# Questions and answers on an antibody Fv against a PAS domain

What is the target, and how does the starting design sit on it? The target is a PAS domain-containing protein from Nocardiaceae; PAS domains are widespread sensing modules. The binder is an antibody Fv, a heavy and a light variable domain. Residues are numbered sequentially along each chain shown, not by an antibody scheme.

Target sequence: MRSDRATTLHDGSGALAFYNSACSNLLGYDSGELALLGSSAVLHPADTEALADATARAYAALDGSADARLRLVHKDGGAVEVDLELSRVQVGDRRYLLVESTPVAPAA

Starting design: VH: EVQLQQSGAELVKPGASVKLSCKASGYTDTYDYMHWVKQRPGRGLEWIGRISPKDGIIKYNEKFKSKATLTVDKPSSTAYMQLSSLTSEDSAVYYCARGYSDENDGLAYWGQGTTLTVSS VL: QAVVTQESALTTSPGETVTLTCRSSTGAGVLNSAVNWVQEKPDHLFTGLIGGTSYRLPGVPARFSGSLIGNKAALTITGAQTEDEAIYFCALSVKRRFVFGGGTKLTVL

The predicted pose of the binder on its target:
């Protein structure tokens, strides 16, 4: 399990149910700040449709997964381009959307 | 109907690199991933990785992350796989394959395979 | 990494029903995956048969079906024909990454 990747869980309404410290490190927030902001506050506003499309694709896919490339917003205002992996998961009797984010490496 | 045409057989020396191609024709969805698969004697298949032609997102099997490089040329509908630092372990038949739809990645369509022989 | 196991070989006759199975080393792995079936005929001719565990891909004869039986995925050929002699691979898909089984050589005599 790669627990060092920026990881979030979202419930059926899209609300943030969990995030790990790699999310805070990626986006420059202190521990706990992301919970107060919610996930929509860190998505680049131009990528709202891209995230909605990827979410729909993950729910429709037979293996429950989808990929997307989009931008998150660092606390300092800069865009952070990431590759997302979205997965349907069940934890106990609840369904969640798992989102794993990997920064896109700059060209060499 | 989707058809995948792969480049011809290769005979190469250890240490070299090779670039294999896979040209797609027929209708394809922009989210249909191109997958690459290795078949060695003894009938095993190994998934190498996948690339999305729409956004260029690439995922590799960790075993192949330092061996294979996937690219795509959208104007020609051609996917490429470069294999570097070749050894005899790389001798195999290599396939490109595509899923059926964005919802069903069931590897419906396969190329004819490219035989790579690495001879010392 | 999960190991995916299939019967190495099976023999059947024309008209008979035969079932090929696919098992993950992690027990419940086929239940948590999309299971795909592909057919290899001589000279490396690969064709997809089943996607998403039970979805028969277009153009595939109705005699082929995919299902779950206990902790195994199954490919059933109802009324096998001589042209069904081939090698059949299952592949587990999680996050659109595949792990293949070793393949089952089906002989139709």

The site combines a helix (target Asp53, Arg57, Ala60), a loop (Ala61, Leu62, Asp63) and neighboring strands (including Ser65 to Arg69, Asp83, Glu85 and Glu100). It is rich in acids, with a small greasy patch around Ala60 and Leu62.

The heavy chain covers most of it. Tyr31 hydrogen-bonds to target Asp53 and lies against Arg57, while Tyr33 hydrogen-bonds to Asp67. Arg50 forms salt bridges with Asp67 and Glu85, and Lys59 pairs with Glu85. Ile57 rests on the strands, and Glu103 and Asn104 reach Ala60 and Leu62. The light chain brackets the loop: Ala34 and Ser93 meet Asp63, Lys95 pairs with Glu100, Arg96 bonds to Asp63 and Ser65, and Arg97 pairs with Glu85.

Structures and binding effects here are all computed; however plausible, none has been measured.

Each step below alters the parent sequence, meaning the best design so far.

## 1. Heavy Tyr33Arg

What happens when the tyrosine at heavy position 33, in CDR-H1, becomes arginine?

Prediction: the variant is predicted to bind much more weakly, and the parent sequence stays as it is. Tyr33 hydrogen-bonds to target Asp67. With Arg33 the model finds no arrangement it trusts, so no replacement contact can be read. Opposite charge alone might seem to suit Asp67, but arginine lacks tyrosine's aromatic ring and hydroxyl, which may be what this spot uses.

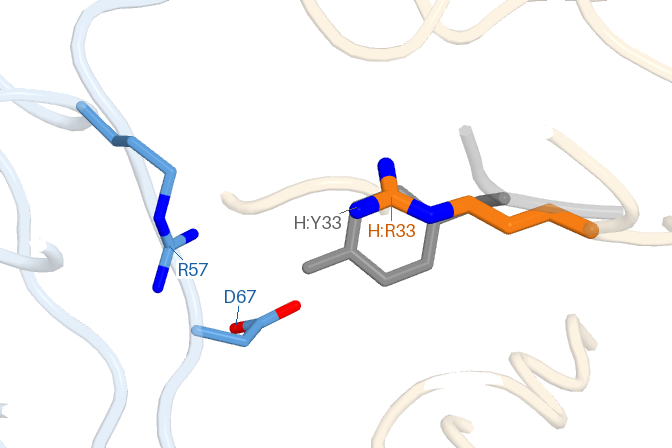
Close-up of heavy Tyr33Arg with target Arg57 and Asp67; the old side chain is gray, the new one orange and the target's residues blue. Dashes in these pictures mark polar contacts in a single prediction; the description keeps to bonds found in a majority of the models.

## 2. Heavy Arg50Lys

Can lysine stand in for the arginine at heavy position 50, in CDR-H2?

Prediction: this substitution is computed to be strongly unfavorable, and it is not kept. Arg50 forms salt bridges with target Asp67 and Glu85. Lysine is also positively charged, yet the model gives no dependable placement for it. Keeping the charge is evidently not enough here, and the contacts do not show why.

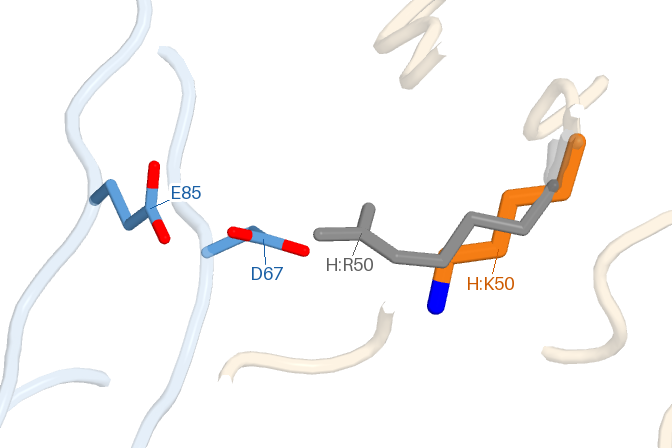
Close-up of heavy Arg50Lys with target Asp67 and Glu85.

## 3. Heavy Tyr33Met + light Arg97Asn

What if methionine replaces heavy Tyr33 while asparagine replaces light Arg97, in CDR-L3?

Prediction: predicted affinity is much lower, so the parent sequence is unchanged. Before the step, Tyr33 hydrogen-bonds to target Asp67 and light Arg97 pairs with Glu85. Afterward neither new residue has a reliably modelled position. Methionine is greasy and has no hydroxyl to offer an acid, which may contribute, but the two substitutions came together and their effects cannot be separated.

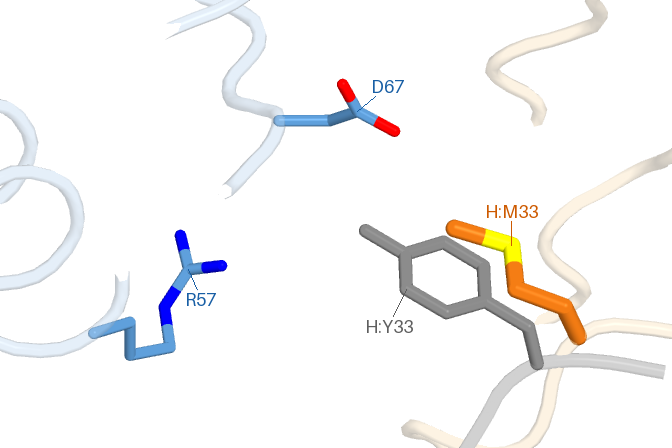
Close-up of heavy Tyr33Met with target Arg57 and Asp67.

## 4. Heavy Arg50Lys + light Ser93Gly

Does the heavy Arg50Lys substitution fare differently when light Ser93, in CDR-L3, becomes glycine?

Prediction: the pair is predicted to bind much more weakly, and neither change is carried forward. Light Ser93 hydrogen-bonds to target Asp63, and glycine has no side chain with which to do so. Again the model does not settle on a trustworthy interface. Because Arg50Lys is already strongly unfavorable by itself, this step says little about Gly93.

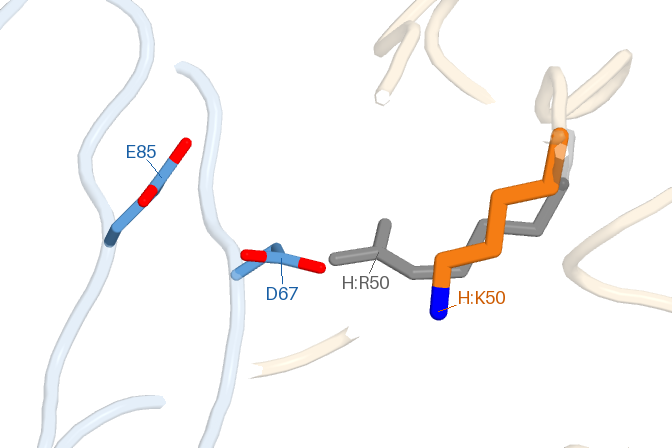
Close-up of heavy Arg50Lys with target Asp67 and Glu85.

## 5. Heavy Asn104Asp + light Arg96Lys

How does the design respond when aspartate enters CDR-H3 at heavy position 104 and lysine replaces arginine at light position 96, in CDR-L3?

Prediction: predicted affinity is higher, and both substitutions join the parent sequence. Light Lys96 keeps its backbone hydrogen bond to target Asp63 and its side-chain bond to the backbone of Ser65, and it adds a salt bridge with Asp63. Heavy Asp104, by contrast, has only slight contact with Leu62, where Asn104 packed. The new charge pairing probably helps, though the step does not isolate either change.

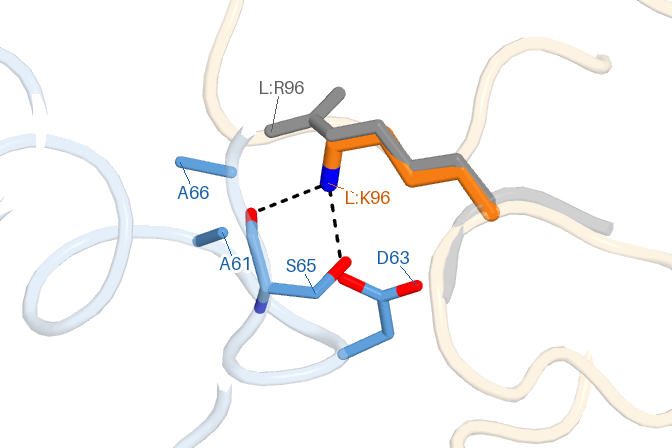
Close-up of light Arg96Lys with target Ala61, Asp63, Ser65 and Ala66.

## 6. Heavy Asp55Glu

Is there anything to gain from a longer acid at heavy position 55, in CDR-H2?

Prediction: affinity is computed to be about the same, and the parent sequence keeps Asp55. The aspartate only grazes target Asp67, Ala68 and Arg69. Glutamate reaches further and hydrogen-bonds to the backbone of Arg69. That extra bond brings no clear predicted benefit, and the contacts do not say what offsets it.

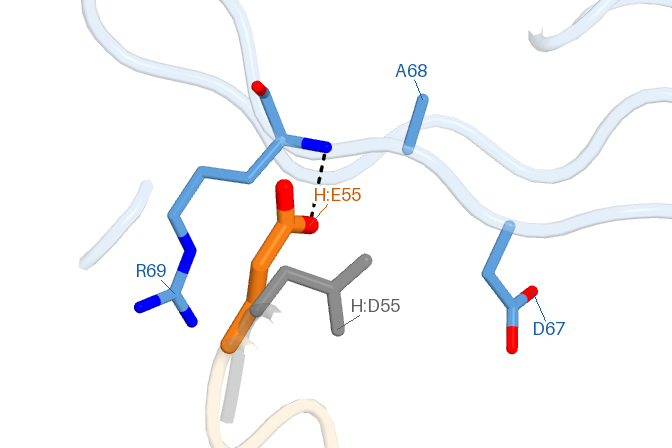
Close-up of heavy Asp55Glu with target Asp67, Ala68 and Arg69.

## 7. Heavy Glu103Thr + light Ala34Val

What follows from putting threonine at heavy position 103, in CDR-H3, and valine at light position 34, in CDR-L1?

Prediction: the double variant is predicted to bind more weakly, so it is set aside. Heavy Glu103 packs against target Ala60, and its backbone hydrogen-bonds to that of Leu62; Thr103 holds no steady contact. Light Val34 touches Leu62 as well as Asp63, more than Ala34 did. Elsewhere, heavy Arg50 loses its bridge to Glu85, light Tyr55 leaves Leu62, and light Ser93 loses its bond to Asp63. The smaller Thr103 may give up useful surface, but the effects remain entangled.

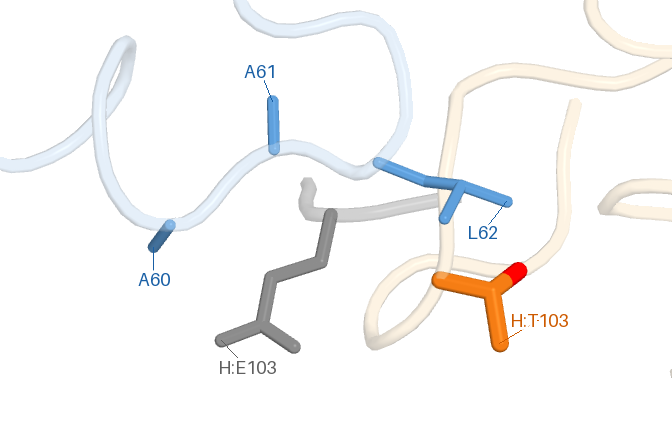
Close-up of heavy Glu103Thr with target Ala60, Ala61 and Leu62.

## 8. Heavy Tyr33His + heavy Lys59His

Can histidine serve at both heavy position 33, in CDR-H1, and heavy position 59, in CDR-H2?

Prediction: together these substitutions are computed to be unfavorable, and the parent sequence stands. His33 loses the hydrogen bond to target Asp67 and keeps no steady contact. His59 does better, bonding to Asp67 and packing on it and Glu85. Around them, however, Tyr31 leaves Arg57, Arg50 loses its bridge to Glu85, and Ile57 leaves Arg69, while heavy Asp55 comes close to the like-charged Asp67. Light Lys96 gains packing on Asp63 and Ser65. Histidine's smaller ring may be too short at position 33, but the pair is not separated.

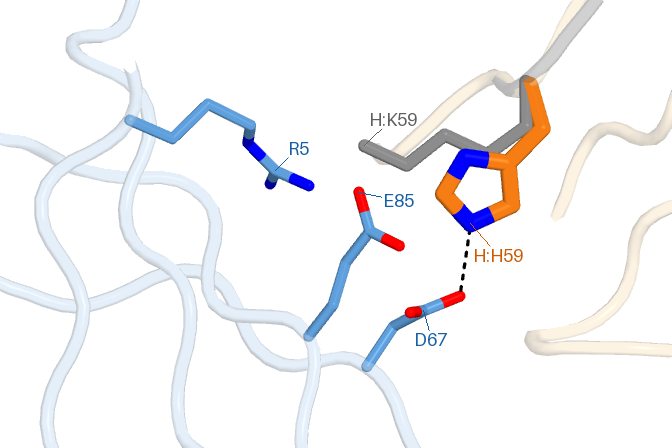
Close-up of heavy Lys59His with target Arg5, Asp67 and Glu85.

## 9. Light Ala34Val

And what does light Ala34Val do without a partner?

Prediction: on its own, the substitution is predicted to bind much more weakly, and alanine remains. Ala34 packs on target Asp63. No confident position emerges for Val34, so its contacts cannot be compared. Valine is bulkier, and crowding at the loop is a reasonable inference.

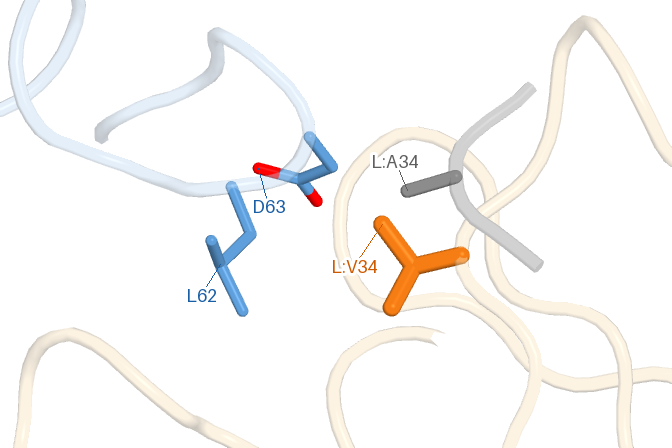
Close-up of light Ala34Val with target Leu62 and Asp63.

## 10. Heavy Ser52Phe

What does a large aromatic residue do at heavy position 52, in CDR-H2, where a small serine sits?

Prediction: the variant is predicted to bind more tightly, and Phe52 enters the parent sequence. Ser52 makes no lasting contact with the target, whereas Phe52 packs on Asp67. Nearby, heavy Asp55 now packs on Arg69 and hydrogen-bonds to its backbone. The likely reason is that a broad ring fills space that serine leaves unused. As a single change, this gain belongs to Phe52.

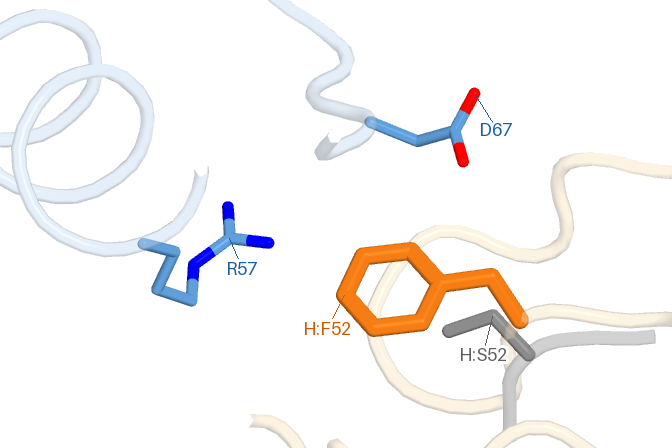
Close-up of heavy Ser52Phe with target Arg57 and Asp67.

## 11. Heavy Arg50Asn + heavy Asp104Tyr

What if heavy Arg50 gives way to neutral asparagine while heavy Asp104 becomes tyrosine?

Prediction: predicted affinity is higher, and both substitutions are carried forward. Asn50 makes no steady contact, so Arg50's bridges to target Asp67 and Glu85 disappear. Heavy Lys59 takes over, pairing with both acids. Tyr104 packs on Leu62, as Asp104 did in this parent, and light Lys96 adds packing on Asp63. Light Arg97 loses its bridge to Glu85, but it and heavy Lys59 also move away from the like-charged target Arg5. Less crowding among positive charges may help, though credit cannot be divided between the two changes.

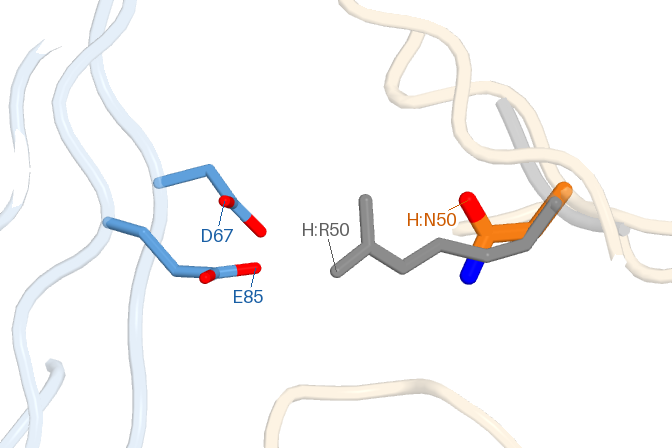
Close-up of heavy Arg50Asn with target Asp67 and Glu85.

## 12. Heavy Tyr31Ala + heavy Glu103Trp

How does the design take the loss of a ring at heavy position 31, in CDR-H1, alongside a new one at heavy position 103?

Prediction: the pair is computed to be strongly unfavorable, and the parent sequence is retained. Tyr31 hydrogen-bonds to target Asp53 and packs on Arg57; alanine is too small and nonpolar to replace both roles. Glu103 packs on Ala60 and bonds through its backbone to Leu62. The model offers no reliable pose for either newcomer, so the share of each is unknown.

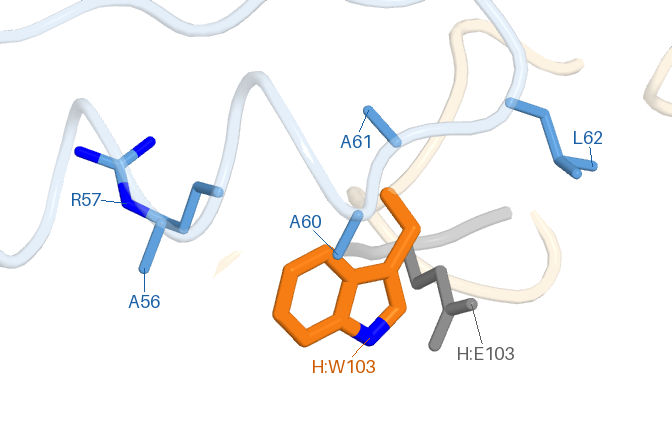
Close-up of heavy Glu103Trp, the variant laid onto the earlier design's pose, with target Ala56, Arg57, Ala60, Ala61 and Leu62.

## 13. Heavy Tyr31Thr + heavy Tyr33Phe

Are the two CDR-H1 tyrosines replaceable by threonine at 31 and phenylalanine at 33?

Prediction: this variant is predicted to bind much more weakly, and both tyrosines stay. Thr31 keeps no steady contact, so the bond to target Asp53 and the packing on Arg57 are lost. Phe33 still packs on Asp67 but, without a hydroxyl, loses the hydrogen bonds to that residue's side chain and backbone. Light Ser93 also lets go of Asp63, while light Lys96 gains a bond to Ser65 and light Arg97 regains Glu85. The missing polar contacts probably matter, in unknown proportion.

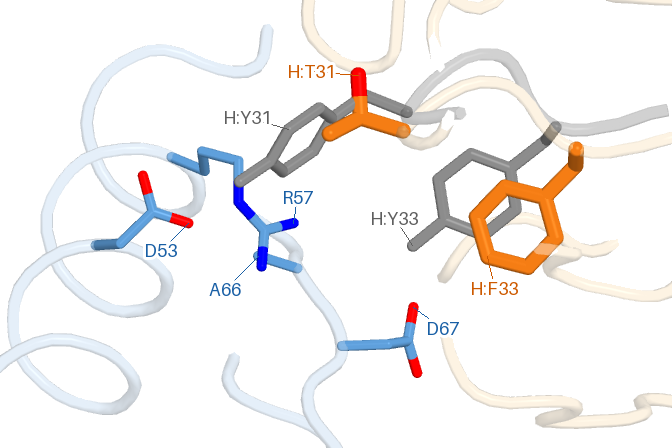
Close-up of heavy Tyr33Phe and heavy Tyr31Thr with target Asp53, Arg57, Ala66 and Asp67.

## 14. Light Tyr55Val

Does light position 55, in CDR-L2, need its aromatic ring?

Prediction: affinity is computed to be practically unchanged, and the parent sequence keeps Tyr55. The tyrosine packs on target Leu62, and so does valine. Both offer nonpolar surface to a greasy leucine, which may be why they look interchangeable.

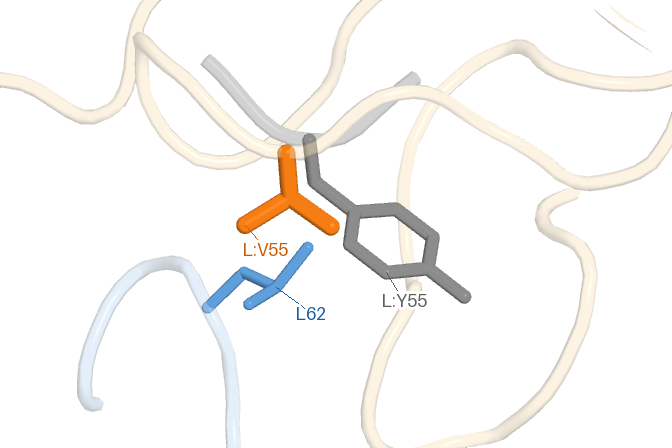
Close-up of light Tyr55Val with target Leu62.

## 15. Heavy Asp55Val + heavy Glu103Trp

What happens when valine replaces heavy Asp55 and tryptophan replaces heavy Glu103?

Prediction: the double substitution is predicted to bind more weakly, and it is not adopted. Val55 still packs on target Arg69 but loses Ala68 and the hydrogen bond to the Arg69 backbone, as valine has no polar group to make it. Trp103 packs on Ala60 and Leu62, yet the backbone bond to Leu62 is gone. Heavy Tyr104 shifts from Leu62 to Arg57, and heavy Asp105 moves in on Leu62. Which change costs more is unresolved.

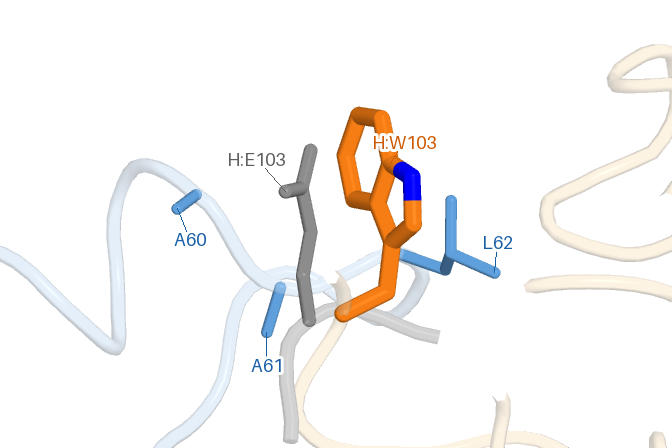
Close-up of heavy Glu103Trp with target Ala60, Ala61 and Leu62.

## Which design comes out best?

The best is the parent sequence left by step 11. It differs from the start by heavy Arg50Asn, Ser52Phe and Asn104Tyr and light Arg96Lys, and is predicted to bind far more tightly than the starting design.

Final design: VH: EVQLQQSGAELVKPGASVKLSCKASGYTDTYDYMHWVKQRPGRGLEWIGNIFPKDGIIKYNEKFKSKATLTVDKPSSTAYMQLSSLTSEDSAVYYCARGYSDEYDGLAYWGQGTTLTVSS VL: QAVVTQESALTTSPGETVTLTCRSSTGAGVLNSAVNWVQEKPDHLFTGLIGGTSYRLPGVPARFSGSLIGNKAALTITGAQTEDEAIYFCALSVKKRFVFGGGTKLTVL

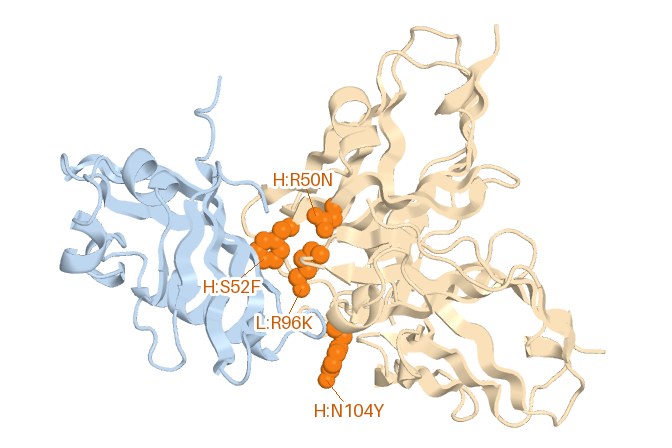
The whole final complex, target pale blue and binder pale orange, with the side chains that differ from the start as orange spheres.

## What does this target want from a binder?

The predictions favor tyrosine at heavy 33, facing target Asp67: every replacement tried loses ground, including Phe33, which keeps the ring but not the hydroxyl, though only Arg33 was tested alone. Tyrosine also looks best at heavy 31, by Asp53 and Arg57, with the caution that both replacements came with other changes.

At heavy 52, a large aromatic is favored, the clearest single gain. Heavy 59 suits a positive side chain that can pair with Asp67 and Glu85. Heavy 50 does not need to be charged once Phe52 and Tyr104 are present, while lysine there is predicted to be poor in the original setting.

Around Leu62, the predictions favor keeping Glu103, whose backbone bond is lost with threonine or tryptophan, and they accept Tyr104. Light 55 tolerates either tyrosine or valine. Beside Asp63, lysine at light 96 looks suitable, and light 34 should stay small. At heavy 55, either acid serves, while valine appears in a weaker pair.

What to avoid, then, is extra bulk at light 34, loss of the CDR-H1 hydroxyls, and the assumption that matching charge, or adding contacts, is enough by itself.